Client: The target is the putative ubiquitin thioesterase Otu1 from Schizosaccharomyces pombe: MSSLRLRLKYENQSAVETVEANATVGSFLDLVAAKFSLPRNSIALKFGFPPQDIPLVNSDVPLSTLVSSGQQILVLKNAATSFSTNEPAKPPIPNAATKPTFPPQTEISNPPAVSHQSKNTSQDPPYVSTPIGDIALRVMPDDNSCLFRALSKPLGFSPYELREIVANQVLSNPDIYSTAILGKPSIEYASWIRKETSWGGYIELSILSSHFGVEICSVDVKTGRVDSYNPQPATGQRTYIVYSGIHYDLAALAAVLWDTDVDVVLFDASDVTITPYVQQLASLLKNMHYYTDTASFSIRCTICGTGLVGEKDATAHALATGHTQFGEY

The starting nanobody is: DVQLVESGGGLVQPGGSLRLSCAASGFTFSHYDVGWFRQAPGKEREFIGTISGGGSYTYYAVSEKGRFTISRDNSKNTLYLQMNSLRPEDTAVYYCAADFGTSYEFRSPRAYDYWGQGTLVTVSS

A model of the two together, with the target as the first chain:
Amino acid sequence: MSSLRLRLKYENQSAVETVEANATVGSFLDLVAAKFSLPRNSIALKFGFPPQDIPLVNSDVPLSTLVSSGQQILVLKNAATSFSTNEPAKPPIPNAATKPTFPPQTEISNPPAVSHQSKNTSQDPPYVSTPIGDIALRVMPDDNSCLFRALSKPLGFSPYELREIVANQVLSNPDIYSTAILGKPSIEYASWIRKETSWGGYIELSILSSHFGVEICSVDVKTGRVDSYNPQPATGQRTYIVYSGIHYDLAALAAVLWDTDVDVVLFDASDVTITPYVQQLASLLKNMHYYTDTASFSIRCTICGTGLVGEKDATAHALATGHTQFGEY
Amino acid sequence: DVQLVESGGGLVQPGGSLRLSCAASGFTFSHYDVGWFRQAPGKEREFIGTISGGGSYTYYAVSEKGRFTISRDNSKNTLYLQMNSLRPEDTAVYYCAADFGTSYEFRSPRAYDYWGQGTLVTVSS
């Protein structure tokens, strides 16, 4: 008896599902619809590289004839008022002799992964083993969107969308987000935070926490300090980010170290055991020197190459130039 | 409907240059990171690089950083790959891909939600 283990990805959500080898396209579509709370008729599925449509018209076909275990399945929602076709008509394909494009779907299946997880050539992320599993660091790209990238998975929105939420909250609440609080008029702050070169900090964390009702805990690598951003109202969920001086990363409970799509990144806010586990991760990271000491490091703008001393110098450089990517010297 | 369409592939001699384009439609192009991958025959898809939505940040595979340049023109909804000093080992189908935002492993094909159909580049004397 065999089964298929598939990664489902829908917008900002993902899941790993194990289905029986004899599961049909139709039964799988029902599972996907239930998993993501989507109307069954609105769902399109793609697989492989490049992504190709899973034919949905023959719902009795065994899924295993179309996909292989370990593949990612992209889940797409067709809009009810979509500008795509109301009735999916097969496109008439001109067969004129044009330049070769990609080959058509000629394979019955892509070759399955021939190796176990241990063949992953990436080094394991930093992690600590705990009674509930591995708490791992998920490292964000080294740019000024790192706060928003770290929060994208737990909050379910892209970095751009999170910046828009912040900007809109600032504009909608000018009595709260005054010039005294922001350091500039709310209109200017909103325009500024929309730029991908603008770094986020405590204002953004507070706004996002309250907007989503999710407690955000920032754990400082150097000190082990926990700064909690508590929502009003609260959903009872908490997420953890790891602050290393000028960079934010995400702490996750990694069911599979090499597979970020199955991370647990939202925790019950009443669970008192998780924060100490993330502090253990921070302690590991401190021992690896995974932090910027803002008082003592020479740093360099990676955009223009200017040498800088400490966080104050980096902040002044960012304000003067708009350059906000920094590396250690 | 989200579409990514690569163009500019073809036959080029070793040492030559080629510029690939990827036309994007069906989404607000400037809001999302986009990148290039390639797949040589019999090999897995290989990350080339990615560029942030506004174009301020680029990330390259280490092996490609000196020869390839990624750029975007958000007014034309177009992603570019400039390839210089081409070698026969660069022969592959080149794909553009869009990352809609909730994966943190941007070097992996799994991070990318939408893909073009590819354009073939052949480097041969």
């Amino acid at each position: 008896m065999s089964s298929l283990r598939l990664r489902l990805k829908y917008e900002n959500q993902s899941a790993v599902e194990t289905v029986e080898a004899n599961a049909t396209v139709g039964s799988f579509l029902d599972l996907v619809a239930a998993k993501f709370s989507l109307p069954r008729n609105s769902i399109a599925l793609k697989f492989g590289f490049p992504p190709q449509d899973i034919p949905l018209v023959n719902s009795d076909v065994p899924l295993s004839t179309l996909v292989s275990s370990g593949q990612q399945i992209l889940v797409l929602k067709n809009a009810a008022t979509s500008f795509s076709t109301n009735e999916p008509a097969k496109p008439p394909i001109p067969n004129a002799a044009t330049k070769p494009t990609f080959p058509p779907q000629t394979e019955i299946s892509n070759p399955p992964a021939v190796s176990h997880q241990s063949k992953n050539t990436s080094q394991d992320p930093p992690y600590v083993s705990t009674p509930i599993g591995d708490i791992a660091l998920r490292v964000m790209p080294d740019d000024n969107s790192c706060l928003f990238r770290a929060l994208s998975k737990p909050l379910g929105f892209s970095p751009y969308e999170l910046r828009e939420i912040v900007a809109n909250q600032v504009l909608s609440n000018p009595d709260i987000y005054s010039t005294a609080i922001l350091g500039k008029p709310s209109i200017e702050y909103a325009s500024w935070i929309r730029k991908e070169t603008s770094w986020g900090g405590y204002i953004e964390l507070s706004i996002l926490s309250s907007h989503f009702g999710v407690e955000i805990c920032s754990v400082d690598v150097k000190t082990g300090r926990v700064d909690s951003y508590n929502p009003q109202p609260a959903t009872g969920q908490r997420t953890y980010i790891v602050y290393s001086g000028i960079h934010y990363d995400l702490a996750a409970l990694a069911a599979v170290l090499w597979d970020t799509d199955v991370d647990v990144v939202l925790f019950d806010a009443s669970d008192v055991t998780i924060t100490p586990y993330v502090q253990q991760l921070a302690s590991l990271l401190k021992n690896m020197h995974y932090y910027t000491d803002t008082a003592s490091f020479s740093i360099r703008c990676t955009i223009c190459g200017t040498g800088l001393v400490g966080e104050k110098d980096a902040t002044a450089h960012a304000l003067a130039t708009g350059h906000t990517q920094f590396g250690e010297y | 409907d989200v579409q990514l369409v690569e163009s500019g592939g073809g036959l080029v001699q070793p040492g030559g240059s080629l510029r690939l384009s990827c036309a994007a439609s069906g989404f607000t192009f400037s809001h999302y990171d986009v990148g290039w991958f390639r797949q040589a025959p019999g090999k897995e898809r290989e990350f080339i690089g990615t560029i942030s939505g506004g174009g301020s940040y680029t990330y390259y595979a280490v092996s490609e950083k000196g020869r390839f340049t990624i750029s975007r023109d958000n007014s034309k909804n177009t992603l570019y790959l400039q390839m210089n000093s081409l070698r026969p080992e660069d022969t592959a189908v080149y794909y553009c891909a869009a990352d809609f935002g909730t994966s943190y492993e941007f070097r992996s094909p799994r991070a990318y939600d939408y893909w073009g159909q590819g354009t073939l580049v052949t480097v041969s004397s």

Where does it sit?

Consultant: With each chain numbered sequentially, not by an antibody scheme, CDR1 meets target Arg149 and Tyr160, while CDR2 meets target Asp143 and Glu196. In CDR3, Tyr104 lies among target Arg138, Met140, Lys153, Leu250 and Thr260. All structures and binding effects here, however believable, are computed rather than measured.

Client: What do Asp33→Gln in CDR1 and Asp113→Phe in CDR3 do?

Consultant: Together they are predicted to destabilize the complex, so the starting design remains the incumbent, our best so far. At position 33, a salt bridge to target Arg149 becomes a hydrogen bond. Position 113 trades its salt bridge to target Lys9 for packing against Lys9, Gln72 and Leu74. Lost charge pairing may explain this, though neither mutation is isolated.

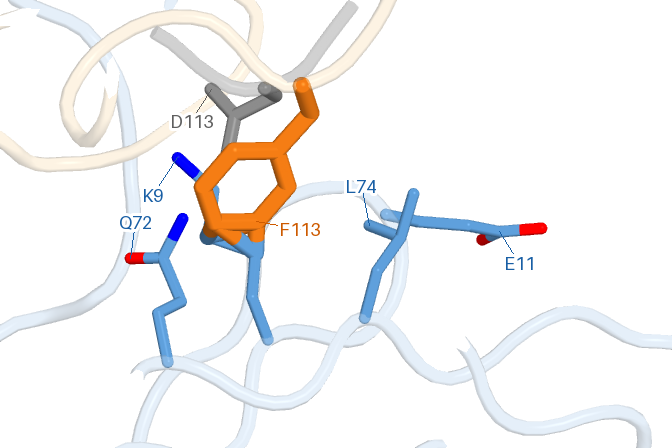
Asp113→Phe beside target Lys9, Gln72 and Leu74, with the old side chain gray, the new one orange and target residues blue. The close-ups each come from a single predicted structure, whose polar contacts are dashed; only those that persist from model to model count as bonds in the text.

Client: And Thr50→Ala with Gly53→Tyr, in CDR2?

Consultant: This mutant is expected to be a stronger binder and becomes the incumbent. Gly53 only grazes target Glu196, whereas Tyr53 rests against Pro159, Tyr160 and Glu196 and hydrogen-bonds to Arg163. The ring plausibly fills space that glycine leaves empty. Position 50 makes no lasting contact either way, but the pose moves and Ala50 may contribute.

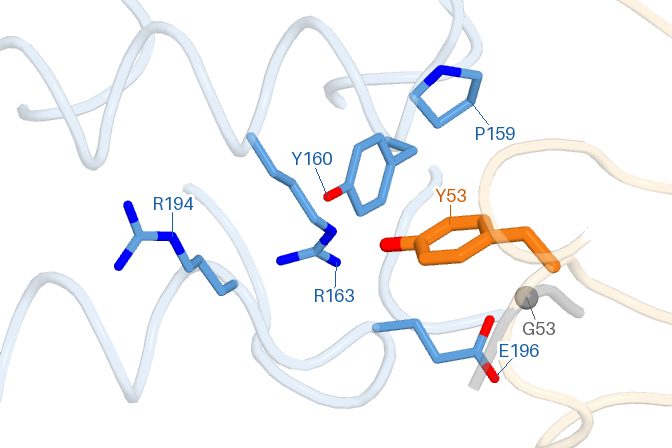
Gly53→Tyr among target Pro159, Tyr160, Arg163 and Glu196.

Client: What about Tyr57→Thr in the same loop?

Consultant: It is predicted to destabilize the complex and is dropped. Tyrosine spans target Asp143, Glu196 and Thr197, but threonine reaches only Asp143. The binder shifts, and its Gly55 loses a backbone hydrogen bond to Glu196, suggesting that the large ring helps seat the loop.

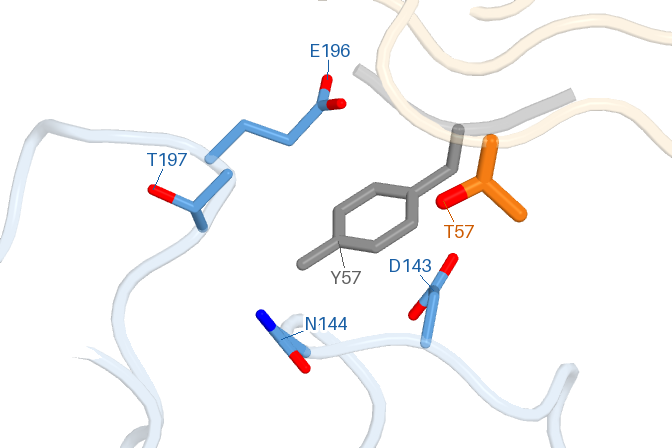
Tyr57→Thr with target Asp143, Asn144, Glu196 and Thr197.

Client: How do framework Lys65→Gln and CDR3 Ala98→Lys fare?

Consultant: They are predicted to stabilize the complex, and both carry forward. Neither position touches the target consistently, before or after. The pose adjusts, bringing binder Thr102 against target Ser152 and Phe157, so the benefit may be indirect. It cannot be assigned to either mutation.

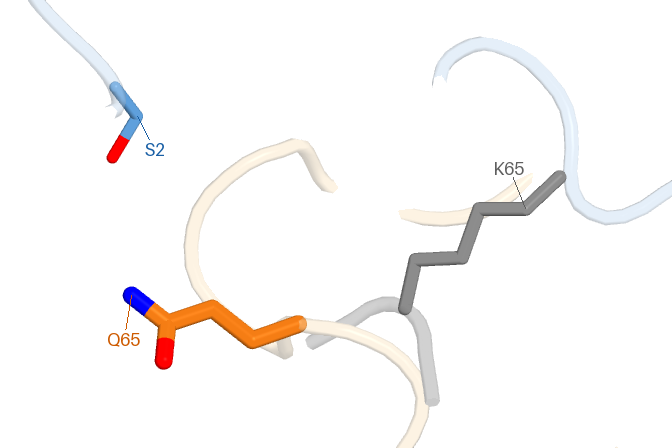
Lys65→Gln with target Ser2, the old binder overlaid on the new pose.

Client: What happens with His31→Phe in CDR1 and Gly55→Arg in CDR2?

Consultant: The mutant is expected to be a weaker binder, so the incumbent stays. Phe31 still lies against target Tyr160 but cannot supply histidine's hydrogen bond. Arg55 simply retains the backbone bond to target Glu196. Binder Tyr53 also loses its contacts with target Pro159 and Arg163. These losses could explain the result, but either mutation may be responsible.

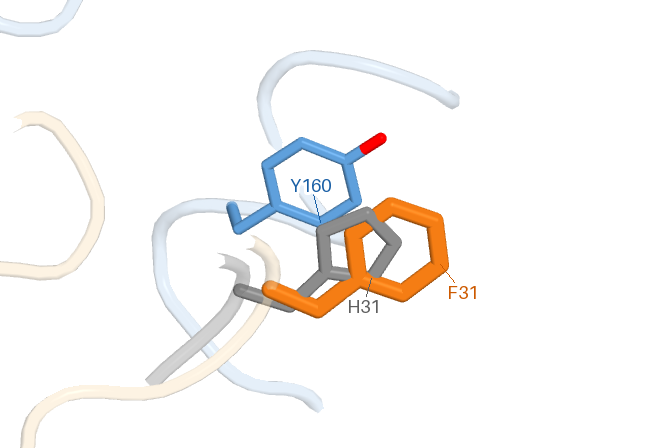
His31→Phe beside target Tyr160.

Client: And Phe100→Arg in CDR3?

Consultant: Predicted stability is essentially unchanged, and the incumbent stands. Neither side chain holds a target contact. In the adjusted pose, binder Gly101 gains a backbone hydrogen bond with target Ser158, while binder Thr102 leaves target Ser152. Such gains and losses may cancel.

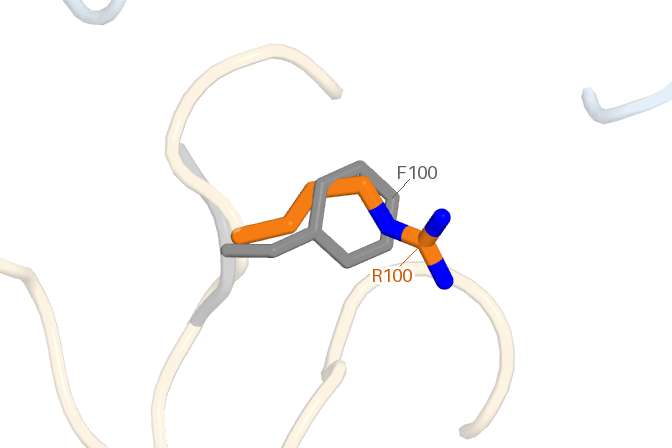
Phe100→Arg, with no target residue near enough to draw.

Client: What does framework Glu64→Val do?

Consultant: This mutant is expected to bind about as well and is not adopted. Position 64 stays off the interface, which may be why removing its charge matters little. Contacts elsewhere rearrange without a net benefit.

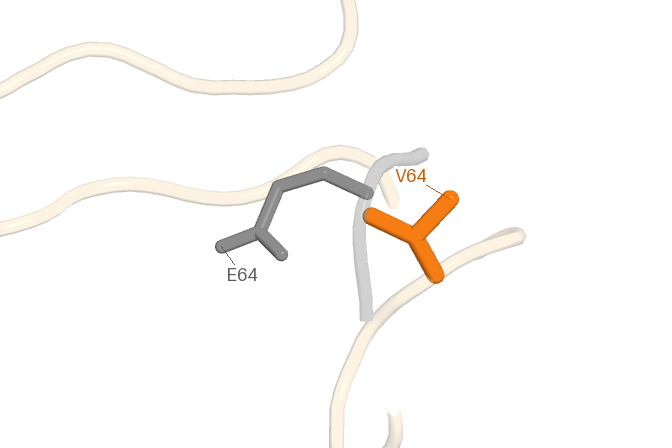
Glu64→Val, with no target residue within drawing range.

Client: Suppose Phe100→Arg comes with Phe106→Trp, also in CDR3?

Consultant: The pair is predicted to leave stability about the same, so neither is kept. Position 100 again has no steady partner. Trp106 preserves phenylalanine's packing on target Pro141 and reaches Pro94, while binder Tyr59 loses its packing against target Asp143. A larger aromatic seems tolerated, without evident advantage.

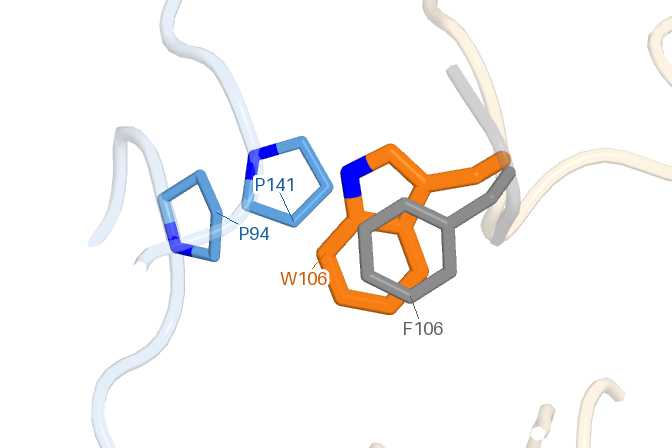
Phe106→Trp with target Pro94 and Pro141, the old binder overlaid on the new pose.

Client: How about Gly54→Glu in CDR2, with Glu64→Val and Phe100→Arg?

Consultant: This mutant is expected to be a slightly stronger binder and becomes the incumbent. Glu54 keeps glycine's backbone hydrogen bond to target Glu196, and now also packs against that residue and bonds to its backbone. Binder Tyr53 gains a backbone bond there too. However, the two glutamates bring like charges together, perhaps limiting the gain. Val64 and Arg100 lack steady contacts and are neutral individually, which points toward Glu54 without proving its role.

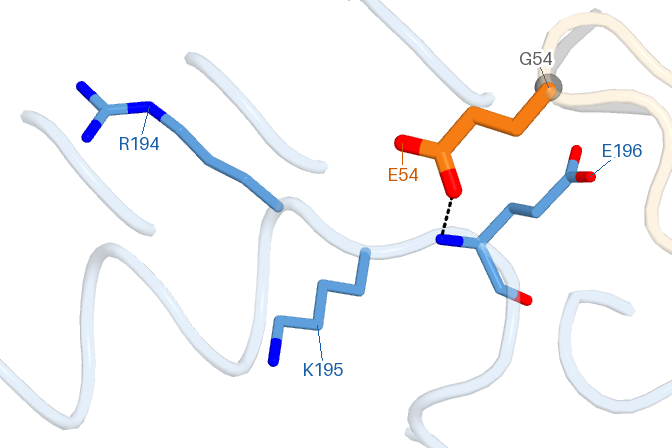
Gly54→Glu beside target Arg194, Lys195 and Glu196.

Client: What follows from Glu54→Gly and Val64→Glu, plus framework Val62→Asp?

Consultant: No real change in stability is predicted, and the incumbent remains. Gly54 retains only its backbone bond to target Glu196, and position 64 stays clear of the target. Asp62, unlike valine, touches and hydrogen-bonds to target Asn120. That might compensate, or Glu54's extra contacts may be worth little.

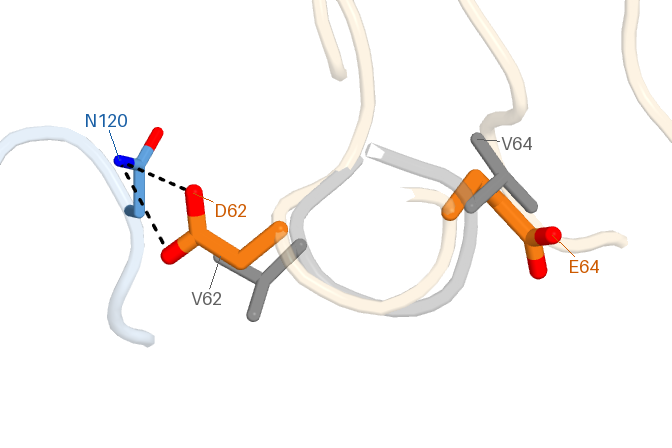
Val62→Asp and Val64→Glu with target Asn120.

Client: And His31→Val alone?

Consultant: It is predicted to destabilize the complex, so histidine stays. Valine touches target Tyr160 without hydrogen-bonding to it, and binder Tyr53 loses its bond to target Arg163. The Phe31 mutant shares both losses, suggesting that packing alone is insufficient here and that histidine's polar ring helps organize this patch.

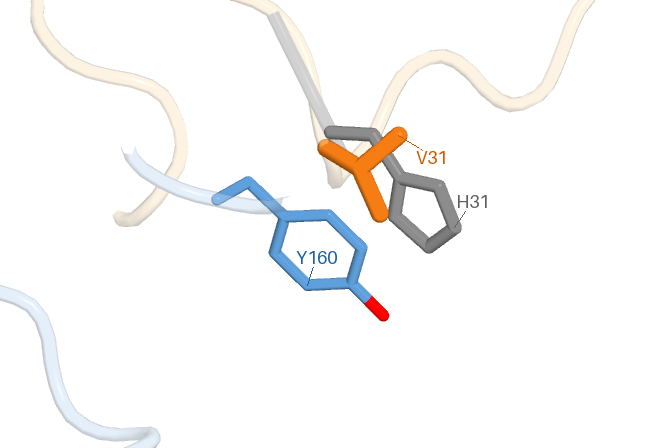
His31→Val beside target Tyr160.

Client: What about His31→Ser with Thr102→Ile in CDR3?

Consultant: This mutant is expected to be a far weaker binder and is discarded. In the incumbent, His31 engages target Tyr160, and Thr102 rests on target Gly156 and Phe157. The mutant has no reliable modelled placement, so its contacts cannot explain the drop. Serine removes a ring and isoleucine replaces a hydroxyl with hydrocarbon bulk, and either could matter.

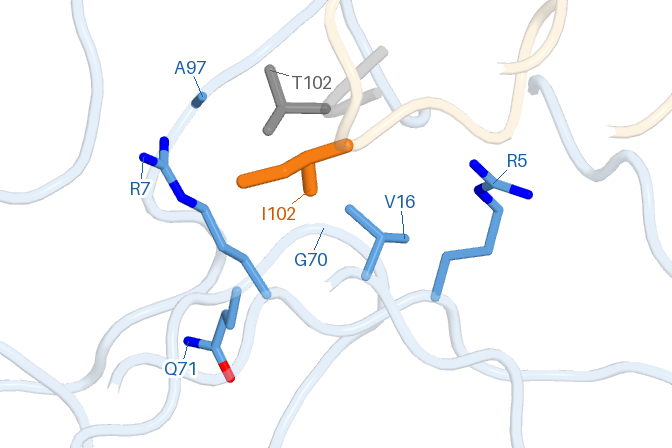
Thr102→Ile with target Arg5, Arg7, Val16 and Gln71, the old binder overlaid on the new pose.

Client: How do Glu54→Gly, Val62→Asp and Gln65→Lys compare?

Consultant: Binding is expected to be comparable, leaving the incumbent in place. Glu54's extra contacts with target Glu196 disappear, as does binder Tyr53's backbone bond to it. Positions 62 and 65 have no persistent partner before or after. With no new contact to compensate, this suggests that Glu54 contributes little.

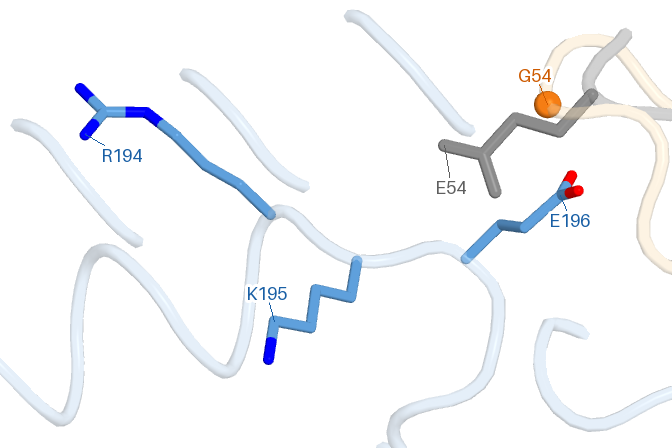
Glu54→Gly beside target Arg194, Lys195 and Glu196.

Client: And just Val62→Asp with Gln65→Lys?

Consultant: They are predicted neither to stabilize nor to destabilize the complex appreciably, and are not retained. Neither framework position engages the target in either form, consistent with their tolerating added charges.

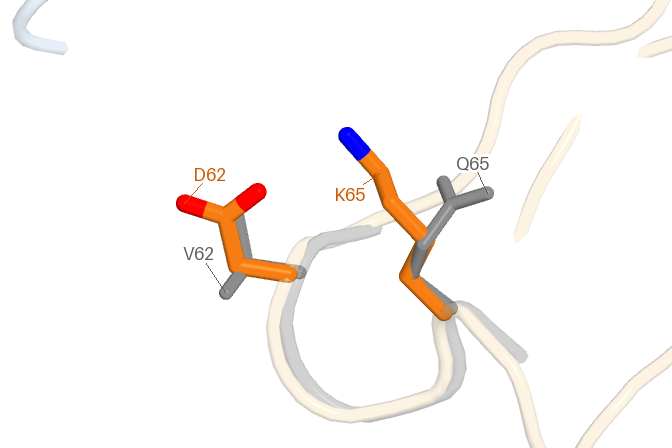
Val62→Asp and Gln65→Lys, with no target residue close enough to show.

Client: Which design comes out best overall?

Consultant: The incumbent, with this sequence: DVQLVESGGGLVQPGGSLRLSCAASGFTFSHYDVGWFRQAPGKEREFIGAISYEGSYTYYAVSVQGRFTISRDNSKNTLYLQMNSLRPEDTAVYYCAKDRGTSYEFRSPRAYDYWGQGTLVTVSS

It carries Thr50→Ala, Gly53→Tyr, Gly54→Glu, Glu64→Val, Lys65→Gln, Ala98→Lys and Phe100→Arg. It is expected to be a far stronger binder than the starting design, and its interface is modelled with confidence.

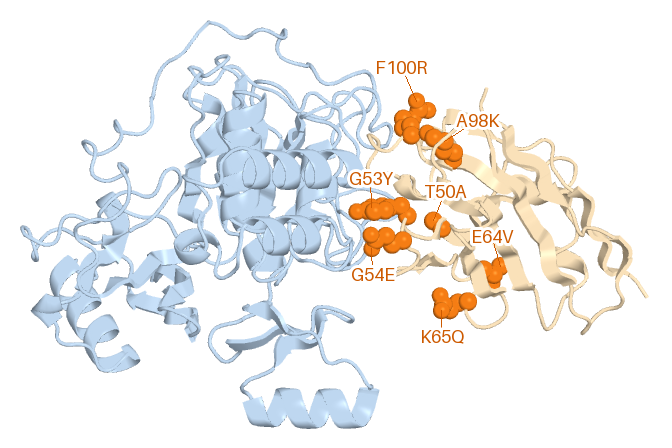
The whole final complex, with the target pale blue, the binder pale orange and side chains that differ from the start as orange spheres.

Client: So what does this target want from a binder?

Consultant: The predictions favor a CDR2 that surrounds target Glu196 with hydrogen bonds from Ser52, Ser56 and the backbone, with either glutamate or glycine at 54. They also favor rings that both pack and hydrogen-bond: His31 at target Tyr160, Tyr53 at target Tyr160 and Arg163, and Tyr57 at target Asp143 and Asn144. Binder Asp33 pairs with target Arg149, Thr102 lies on target Phe157, and an aromatic at 106 covers target Pro141.

Binder Tyr59, Tyr104 and Arg110 also line the interface, bonding to target Asp143, Asp263 and Asp259 respectively, though no mutant tests them. Binder positions 62, 64 and 100 appear permissive. The predictions argue against a small residue at 57, a purely hydrophobic one at 31, removing the charges at 33 and 113 together, or combining Ser31 with Ile102.